Researcher: The target is a Nif11 family protein from a Desulfobacteraceae bacterium: MQQKINRKKSMVDFIVAAVEDRSLGVEFARNLKSQTKAKEILAYLHGLGYVGITIENCEQILGIVNKYGKAGEDPLQ

The starting nanobody, numbered sequentially, is: QVQLQESGGGLVQPGGSLRLSCAASGDISSFKMLGWYRQSPGKQRELVATITSSGFPFHVYSVKGRFTISRENAKNAWYLQMNSLKPEDTGVYYCHANLDDYRESWGQGTQVTVSS

Predicted structure:
């Protein structure tokens, strides 16, 4: 097989996955602790398979995280 | 088709170093992203590090400061320098590429064992 075409996973797919698997959200927050830049978030999420996520998506994520905090925003706390 | 082959795995003591190499059968300069993943016994495959076509690396928190991903487009290869190895780093390491938004390729894996 020369080429396999897969469905491109986007921002919505990541949000759904993080809601369904709390450990994904915890790991994501853990990887954001060191003043992560948008391009670093992009590389991380693409590495998790969400290749449809854009730099603009990551800038929006960073804006939300900076306004409301990171790991300390766990809804069970 | 682009084939990927890992090398550089082996047995090493805690605190030691290894350098993994991934050789691609074709030009990697336009690939969207290159990466390294690992699978420990009893666990699912997990991301270790990525590097984009423009050279921006990302390392997961558990290896940051110890592992370094790099790429060498002229040799169609990328690397994982692993320093300060711990028993927790034991596993099969796979190189991976996203050629574009839809196409991907995986290597066969190379074993890394960190044990006294």
């Amino acid at each position: 097989m020369q080429q396999k075409i897969n469905r491109k996973k986007s921002m919505v797919d990541f949000i759904v996955a993080a809601v369904e698997d709390r450990s994904l959200g915890v790991e994501f927050a853990r990887n954001l602790k060191s003043q992560t830049k948008a391009k670093e978030i992009l590389a991380y999420l693409h590495g998790l398979g969400y290749v449809g996520i854009t730099i603009e998506n990551c800038e929006q994520i960073l804006g939300i995280v900076n306004k409301y905090g990171k790991a300390g925003e766990d809804p069970l706390q | 088709q682009v084939q990927l082959q890992e090398s550089g795995g082996g047995l090493v003591q805690p605190g030691g170093s290894l350098r993994l190499s991934c050789a691609a059968s074709g030009d990697i300069s336009s690939f969207k992203m290159l990466g390294w993943y690992r699978q420990s016994p009893g666990k699912q495959r997990e991301l270790v590090a990525t590097i984009t076509s423009s050279g921006f690396p990302f390392h997961v928190y558990s290896v940051k400061g110890r592992f370094t991903i790099s790429r060498e487009n002229a040799k169609n290869a990328w690397y994982l320098q692993m320093n300060s190895l711990k028993p927790e780093d034991t596993g099969v390491y796979y190189c991976h590429a996203n050629l574009d938004d839809y196409r991907e390729s995986w290597g066969q894996g190379t074993q890394v064992t960190v044990s006294s």

Modeller: All structures and binding effects here are predicted, not measured.

Researcher: Is R103K stronger, weaker or unchanged as a binder?

Modeller: About unchanged, as predicted. In CDR3, arginine rests against target Q3, while lysine reaches target I5. One long, positive side chain seems as serviceable as the other, so the starting design remains the incumbent.

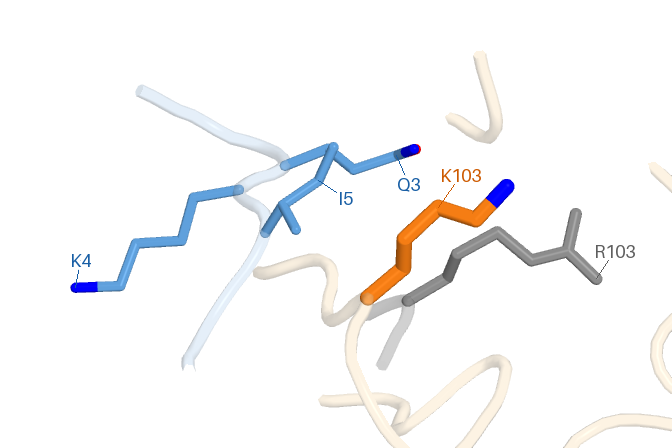
R103K near target Q3, K4 and I5, with the old side chain gray, the new orange and target residues blue. The close-ups each come from a single predicted structure, whose polar contacts are dashed; the description keeps to bonds found in a majority of the models.

Researcher: Does D101T weaken binding?

Modeller: Yes, it is predicted to. This CDR3 aspartate forms a salt bridge with target K8. The variant has no reliable pose, but neutral threonine cannot supply that charge pairing, which probably explains the loss.

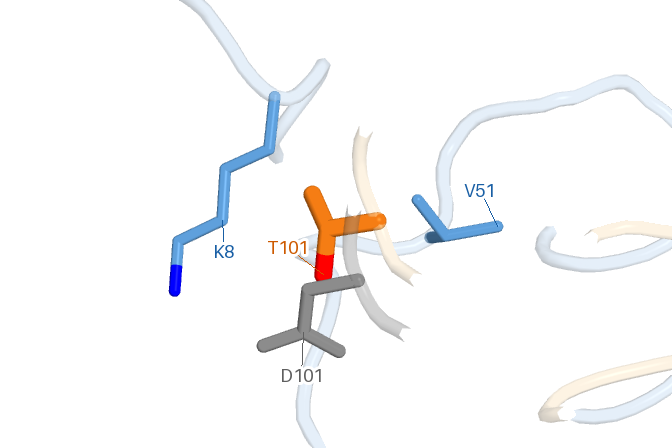
D101T beside target K8 and V51.

Researcher: How does F56W/D101W/Y102E alter the interaction?

Modeller: The predicted interaction is diminished. In the incumbent, CDR2's F56 lies against target K39, while D101 and Y102 meet target K8. Removing the salt bridge may contribute, but the new arrangement is uncertain and no edit is isolated.

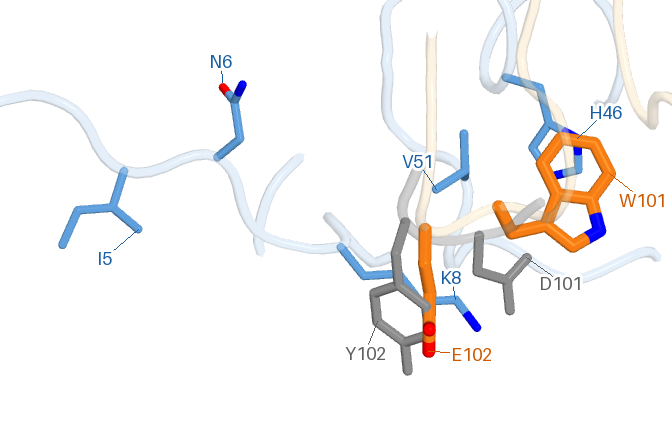
D101W/Y102E near target I5, K8 and H46.

Researcher: Is complex formation favoured or disfavoured by K32F/M33K?

Modeller: Disfavoured, in the model. In CDR1, K32 hydrogen-bonds to the backbone of target V51, and M33 touches target H46. Phenylalanine's side chain cannot donate that bond, and lysine charges a nonpolar position. Either could matter; the pose is unresolved.

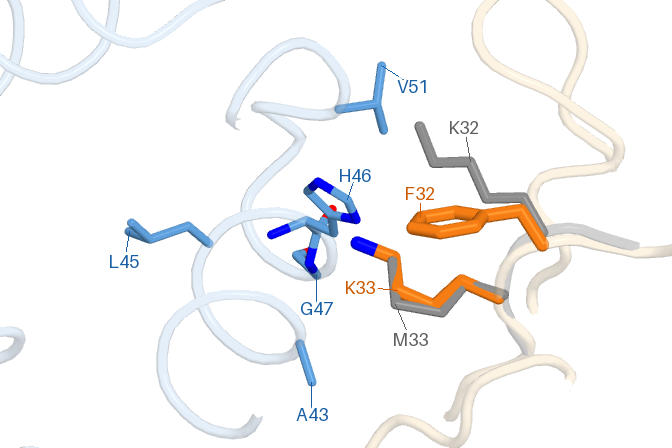
K32F/M33K overlaid on the earlier pose, near target H46 and V51.

Researcher: Is T50L/F58V/N98K worth making?

Modeller: Probably not; binding is predicted to fall. In CDR2, T50 hydrogen-bonds to target A43's backbone and F58 covers target N31, E40, A43 and Y44. CDR3's N98 only grazes the target. Losing a hydroxyl and a broad ring could hurt, though no dependable pose emerges.

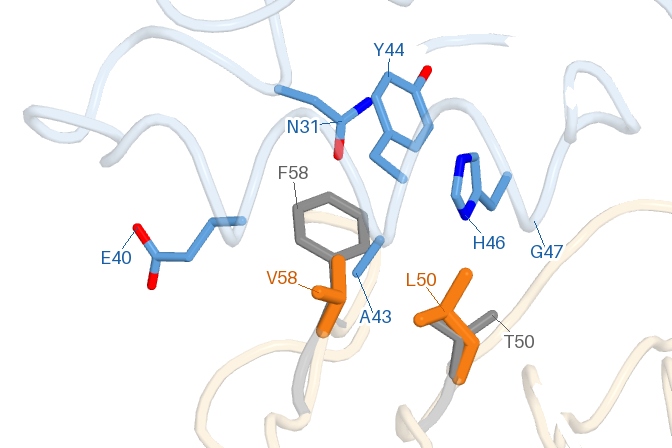
T50L/F58V overlaid on the earlier pose, near target E40, A43 and Y44.

Researcher: Where does K32N/M33E/Y102D fall: stronger, weaker or unchanged?

Modeller: Weaker, by prediction. It replaces the side chains meeting target V51, H46 and K8. Added acids might seem suited to histidine and lysine, but the variant cannot be placed with confidence, leaving the cause open.

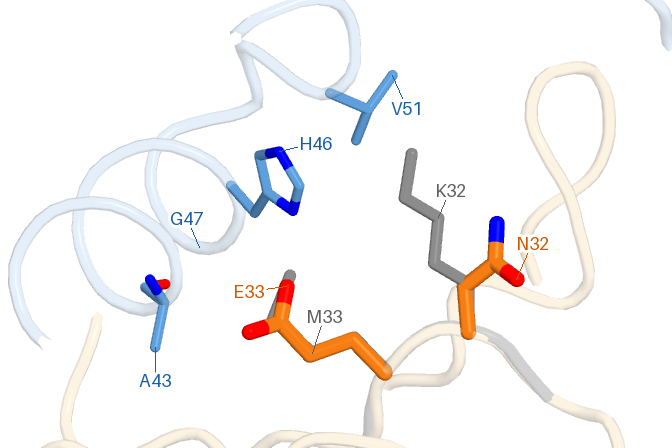
K32N/M33E overlaid on the earlier pose, near target H46 and V51.

Researcher: Does R103Y weaken binding?

Modeller: No, predicted binding strengthens, making this the incumbent. Tyrosine lies against target Q2 and K4 instead of Q3, perhaps helped by shedding a positive charge near that lysine. Binder V2 and L99 also engage target Q2, and binder V60 reaches target Y44. Binder K32 loses its hydrogen bond and Y102 its contact with target K8.

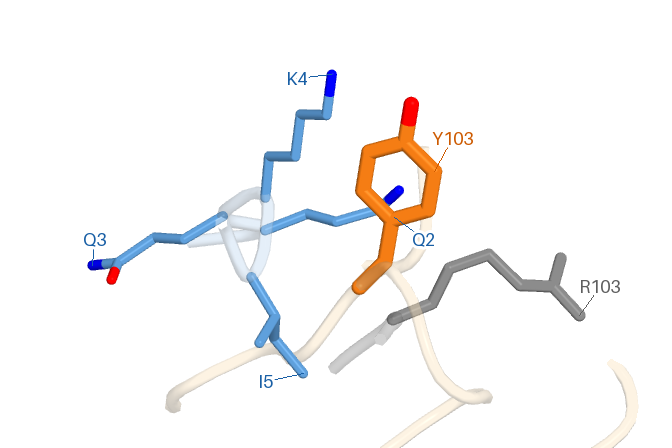
R103Y beside target Q2, Q3 and K4.

Researcher: What does F56E/Y103T/E104S do to the interaction?

Modeller: It greatly diminishes it, in the prediction. The variant removes rings lying against the target's helix and N-terminal strand. It also shortens E104, which touches target I5 and pairs backbones with target Q3. Lost packing is plausible, but the geometry is uncertain.

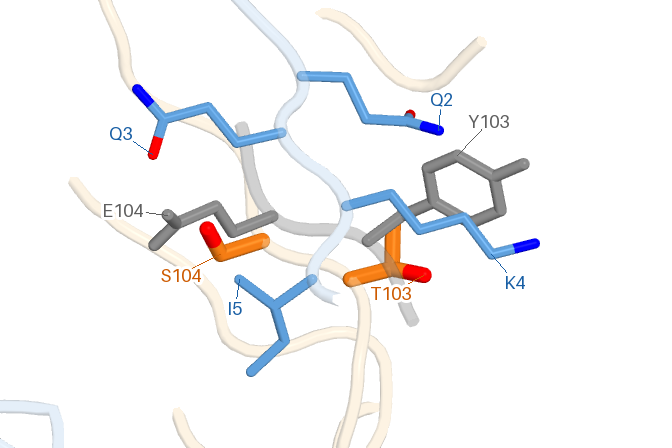
Y103T/E104S near target Q2 through I5.

Researcher: Does F58S favour or disfavour the complex?

Modeller: It strongly disfavours the modelled complex. The incumbent's phenylalanine spans target Q35, E40, A43 and Y44. With these neighbouring binder residues, little serine probably leaves that surface underfilled, although there is no trustworthy pose.

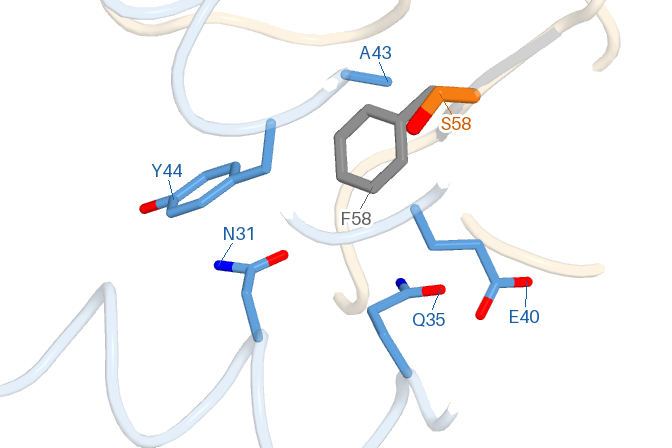
F58S overlaid on the earlier pose, near target Q35, E40, A43 and Y44.

Researcher: Would F56Q/Y102W/Y103F be worthwhile?

Modeller: Probably not; expect weaker binding. Binder Q56 keeps target K39 but leaves E40 and A43, and binder F103 keeps target K4 but leaves Q2. W102 preserves the backbone bond to target I5. Binder T50 regains a hydrogen bond while V60 loses target Y44. Thinner packing overall may be responsible.

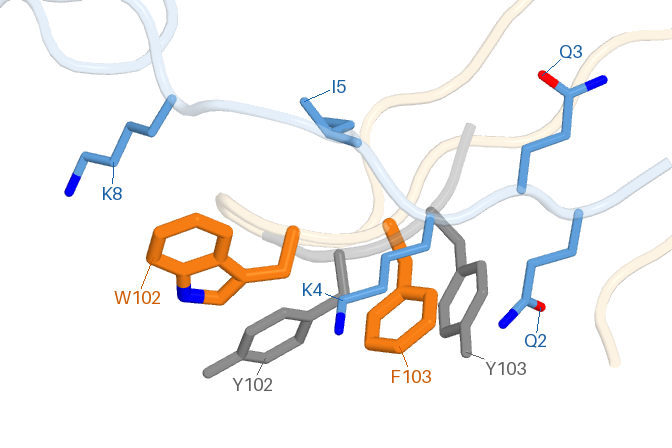
Y102W/Y103F near target Q2, K4 and I5.

Researcher: Is T50Y/F58L/D101E stronger, weaker or the same?

Modeller: Much weaker, as computed. Tyrosine adds bulk where T50 skims target A43 and G47, leucine replaces the broad ring at 58, and glutamate lengthens the acid facing target K8. Keeping that charge does not protect this combination, whose pose is unclear.

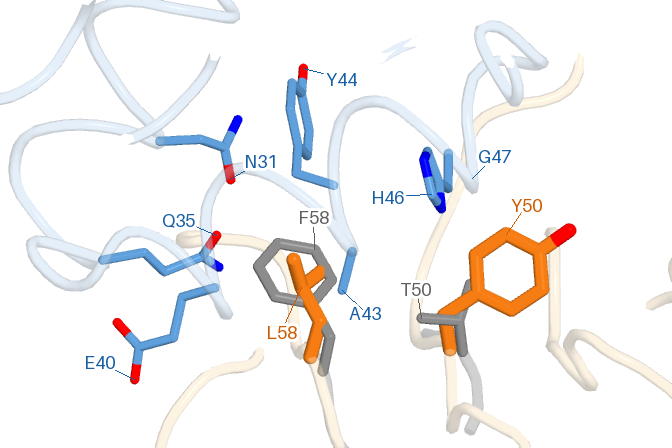
T50Y/F58L near target A43, Y44 and G47.

Researcher: Does F56Y weaken binding?

Modeller: Yes, sharply, in the prediction. F56 sits against target K39, E40 and A43. An extra hydroxyl may fit poorly in the loop as it stands, but without a credible pose the contacts cannot explain so large a drop.

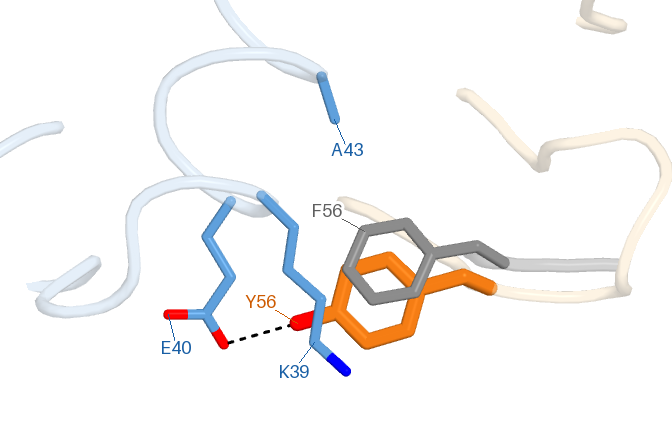
F56Y beside target K39, E40 and A43.

Researcher: How does N98I affect the interaction?

Modeller: The computed interaction is greatly diminished. N98 only brushes target I5 and V51, so those contacts explain little. Branched, nonpolar isoleucine might disturb CDR3's shape, though its placement is unknown.

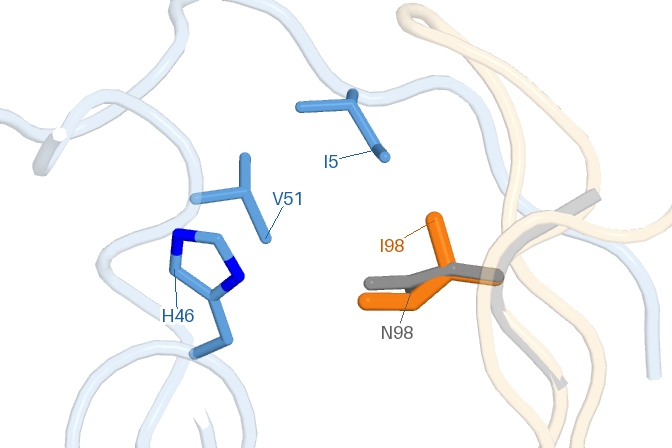
N98I overlaid on the earlier pose, near target I5, H46 and V51.

Researcher: Is the complex favoured or disfavoured by F56Y/P57I/F58S?

Modeller: Favoured, by prediction, and it becomes the incumbent. Y56 now rests on target K39 and L42. S58 hydrogen-bonds to target Q35 and retains A43 and Y44, while binder T50 and T52 close onto target A43. I57 makes only glancing contact, where proline made none consistently. F56Y and F58S each fare badly alone, so context matters. Replacing rigid proline may let the loop resettle, but P57I is never isolated.

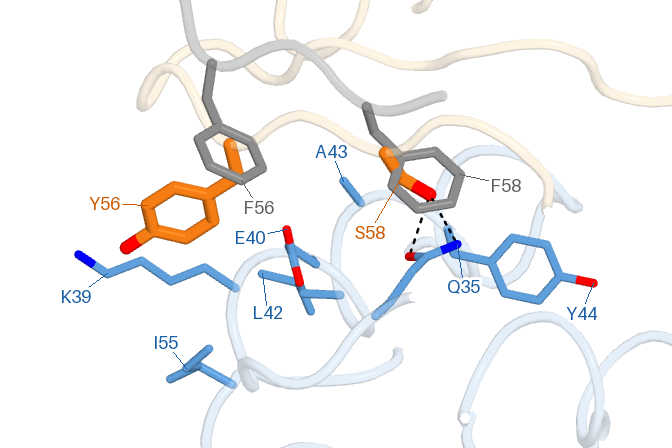
F56Y/F58S near target Q35, K39, L42, A43 and Y44.

Researcher: Is I57S/D101S/E104D worth trying?

Modeller: Probably not; a steep fall in binding is predicted. Serine removes the acid paired with target K8, aspartate shortens the side chain against target I5, and position 57 loses bulk. With no settled pose, their contributions remain unclear.

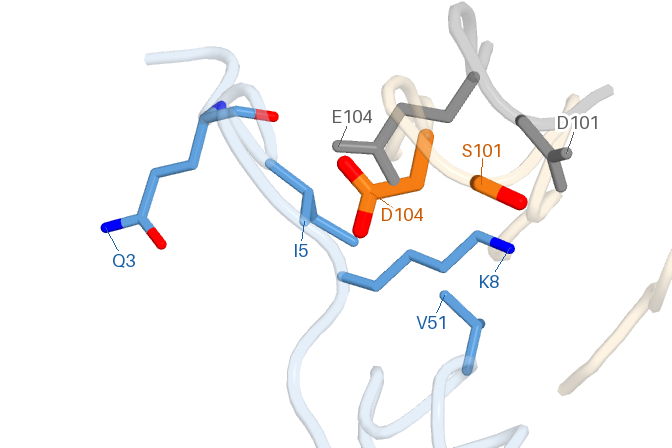
D101S/E104D near target Q3, I5 and K8.

Researcher: Would you class H59Y/D101F/S105N as stronger, weaker or unchanged?

Modeller: Far weaker, in the model. H59's backbone bonds to target Q35, and S105 touches target Q2. Phenylalanine cannot replace D101's salt bridge, a likely contributor, but the pose is uncertain and the edits come together.

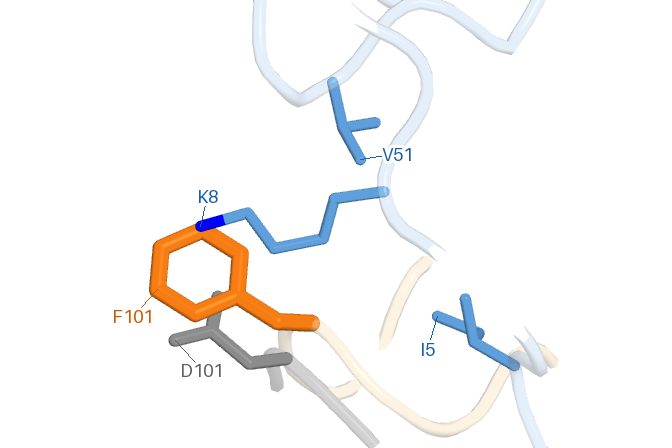
D101F overlaid on the earlier pose, near target I5, K8 and V51.

Researcher: Does D101N/Y102F/S105N weaken binding?

Modeller: Yes, predicted binding drops. N101 still touches target K8, but without a salt bridge. F102 keeps the backbone bond to target I5, and N105 stays against target Q2. Binder V2 loses its bond to that glutamine, while binder K32 and V60 gain packing. Similar shape seems insufficient without the charge, though the other edits may contribute.

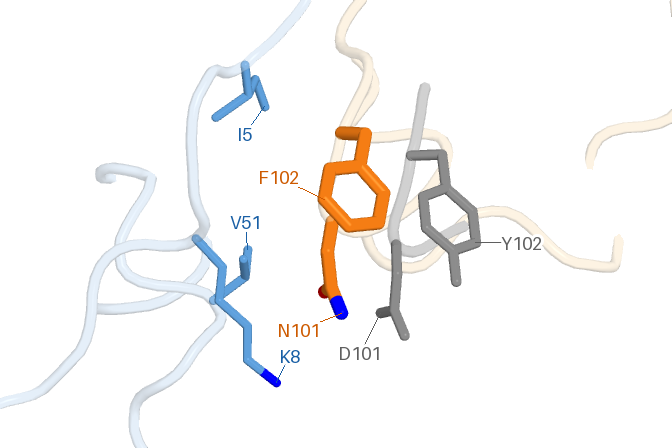
D101N/Y102F near target I5, K8 and V51.

Researcher: How does S58P/L99P/Y103R change the interaction?

Modeller: It is predicted to diminish greatly. Proline removes the hydroxyl available to target Q35 and replaces the leucine against target Q2, while arginine returns positive charge near target K4. Prolines could distort both loops, but no convincing pose shows this.

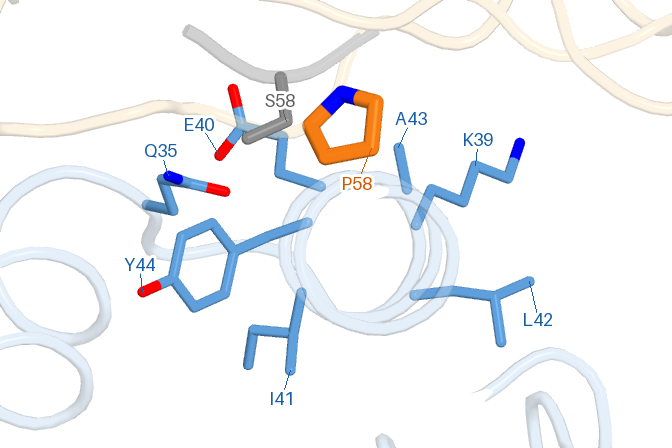
S58P overlaid on the earlier pose, near target Q35, A43 and Y44.

Researcher: Is complex formation favoured or disfavoured by M33V/Y103N?

Modeller: Strongly favoured in the prediction, making this the incumbent. V33 keeps target H46 but leaves G47. N103 only skims the strand where tyrosine packed, while binder Y102 gains target R7 and K8. Smaller side chains may let CDR3 settle better, though neither edit can be credited alone.

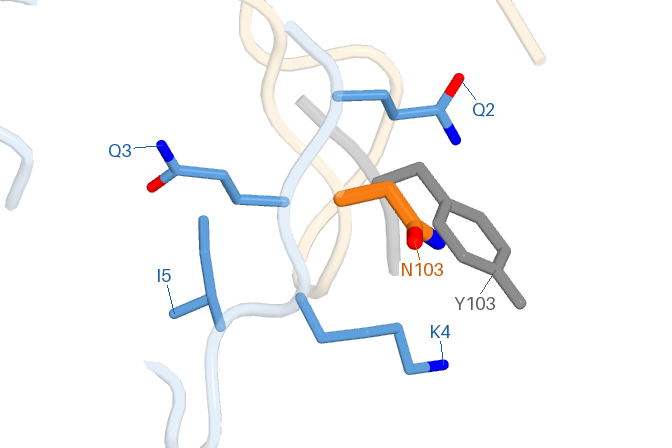
Y103N beside target Q2 through I5.

Researcher: Which design is best overall?

Modeller: That one, carrying M33V/F56Y/P57I/F58S/R103N relative to the start. It has a confidently modelled interface and far better predicted binding: QVQLQESGGGLVQPGGSLRLSCAASGDISSFKVLGWYRQSPGKQRELVATITSSGYISHVYSVKGRFTISRENAKNAWYLQMNSLKPEDTGVYYCHANLDDYNESWGQGTQVTVSS

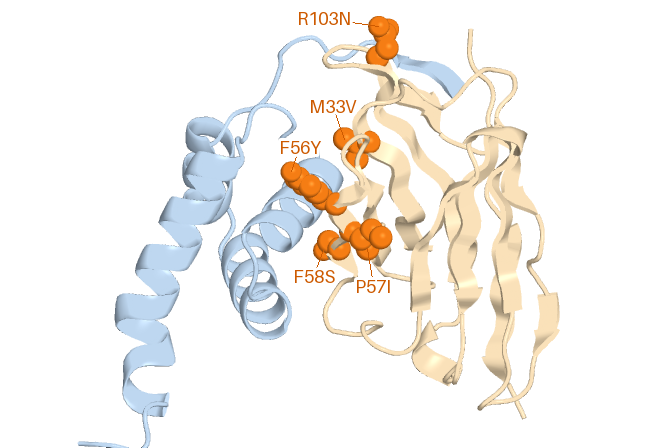
The final complex, target pale blue and binder pale orange, with changed side chains as orange spheres.

Researcher: What does this target want from a binder?

Modeller: The predictions favour engaging two surfaces. Along the target's N-terminal stretch, binder Y102, E104 and W106 pair backbones with target I5, Q3 and M1. Aspartate at binder 101 and tyrosine at 102 suit target K8. Position 103 needs no ring: neutral asparagine serves alongside a compact, nonpolar V33.

On the helical face, the predictions favour small hydroxyl-bearing residues at binder 50, 52 and 58 around target A43, with Y56 against target K39 and L42. Keep Y56, I57 and S58 together. The framework contributes too: L47 covers target Y44, G47 and L48, Y37 and Y61 supply hydrogen bonds, and K64 pairs with target E40.

They argue against replacing D101, putting isoleucine at 98, or making F56Y or F58S alone. Charge at 33, bulk at 50 and added loop prolines also look unpromising, though these appear only in combinations.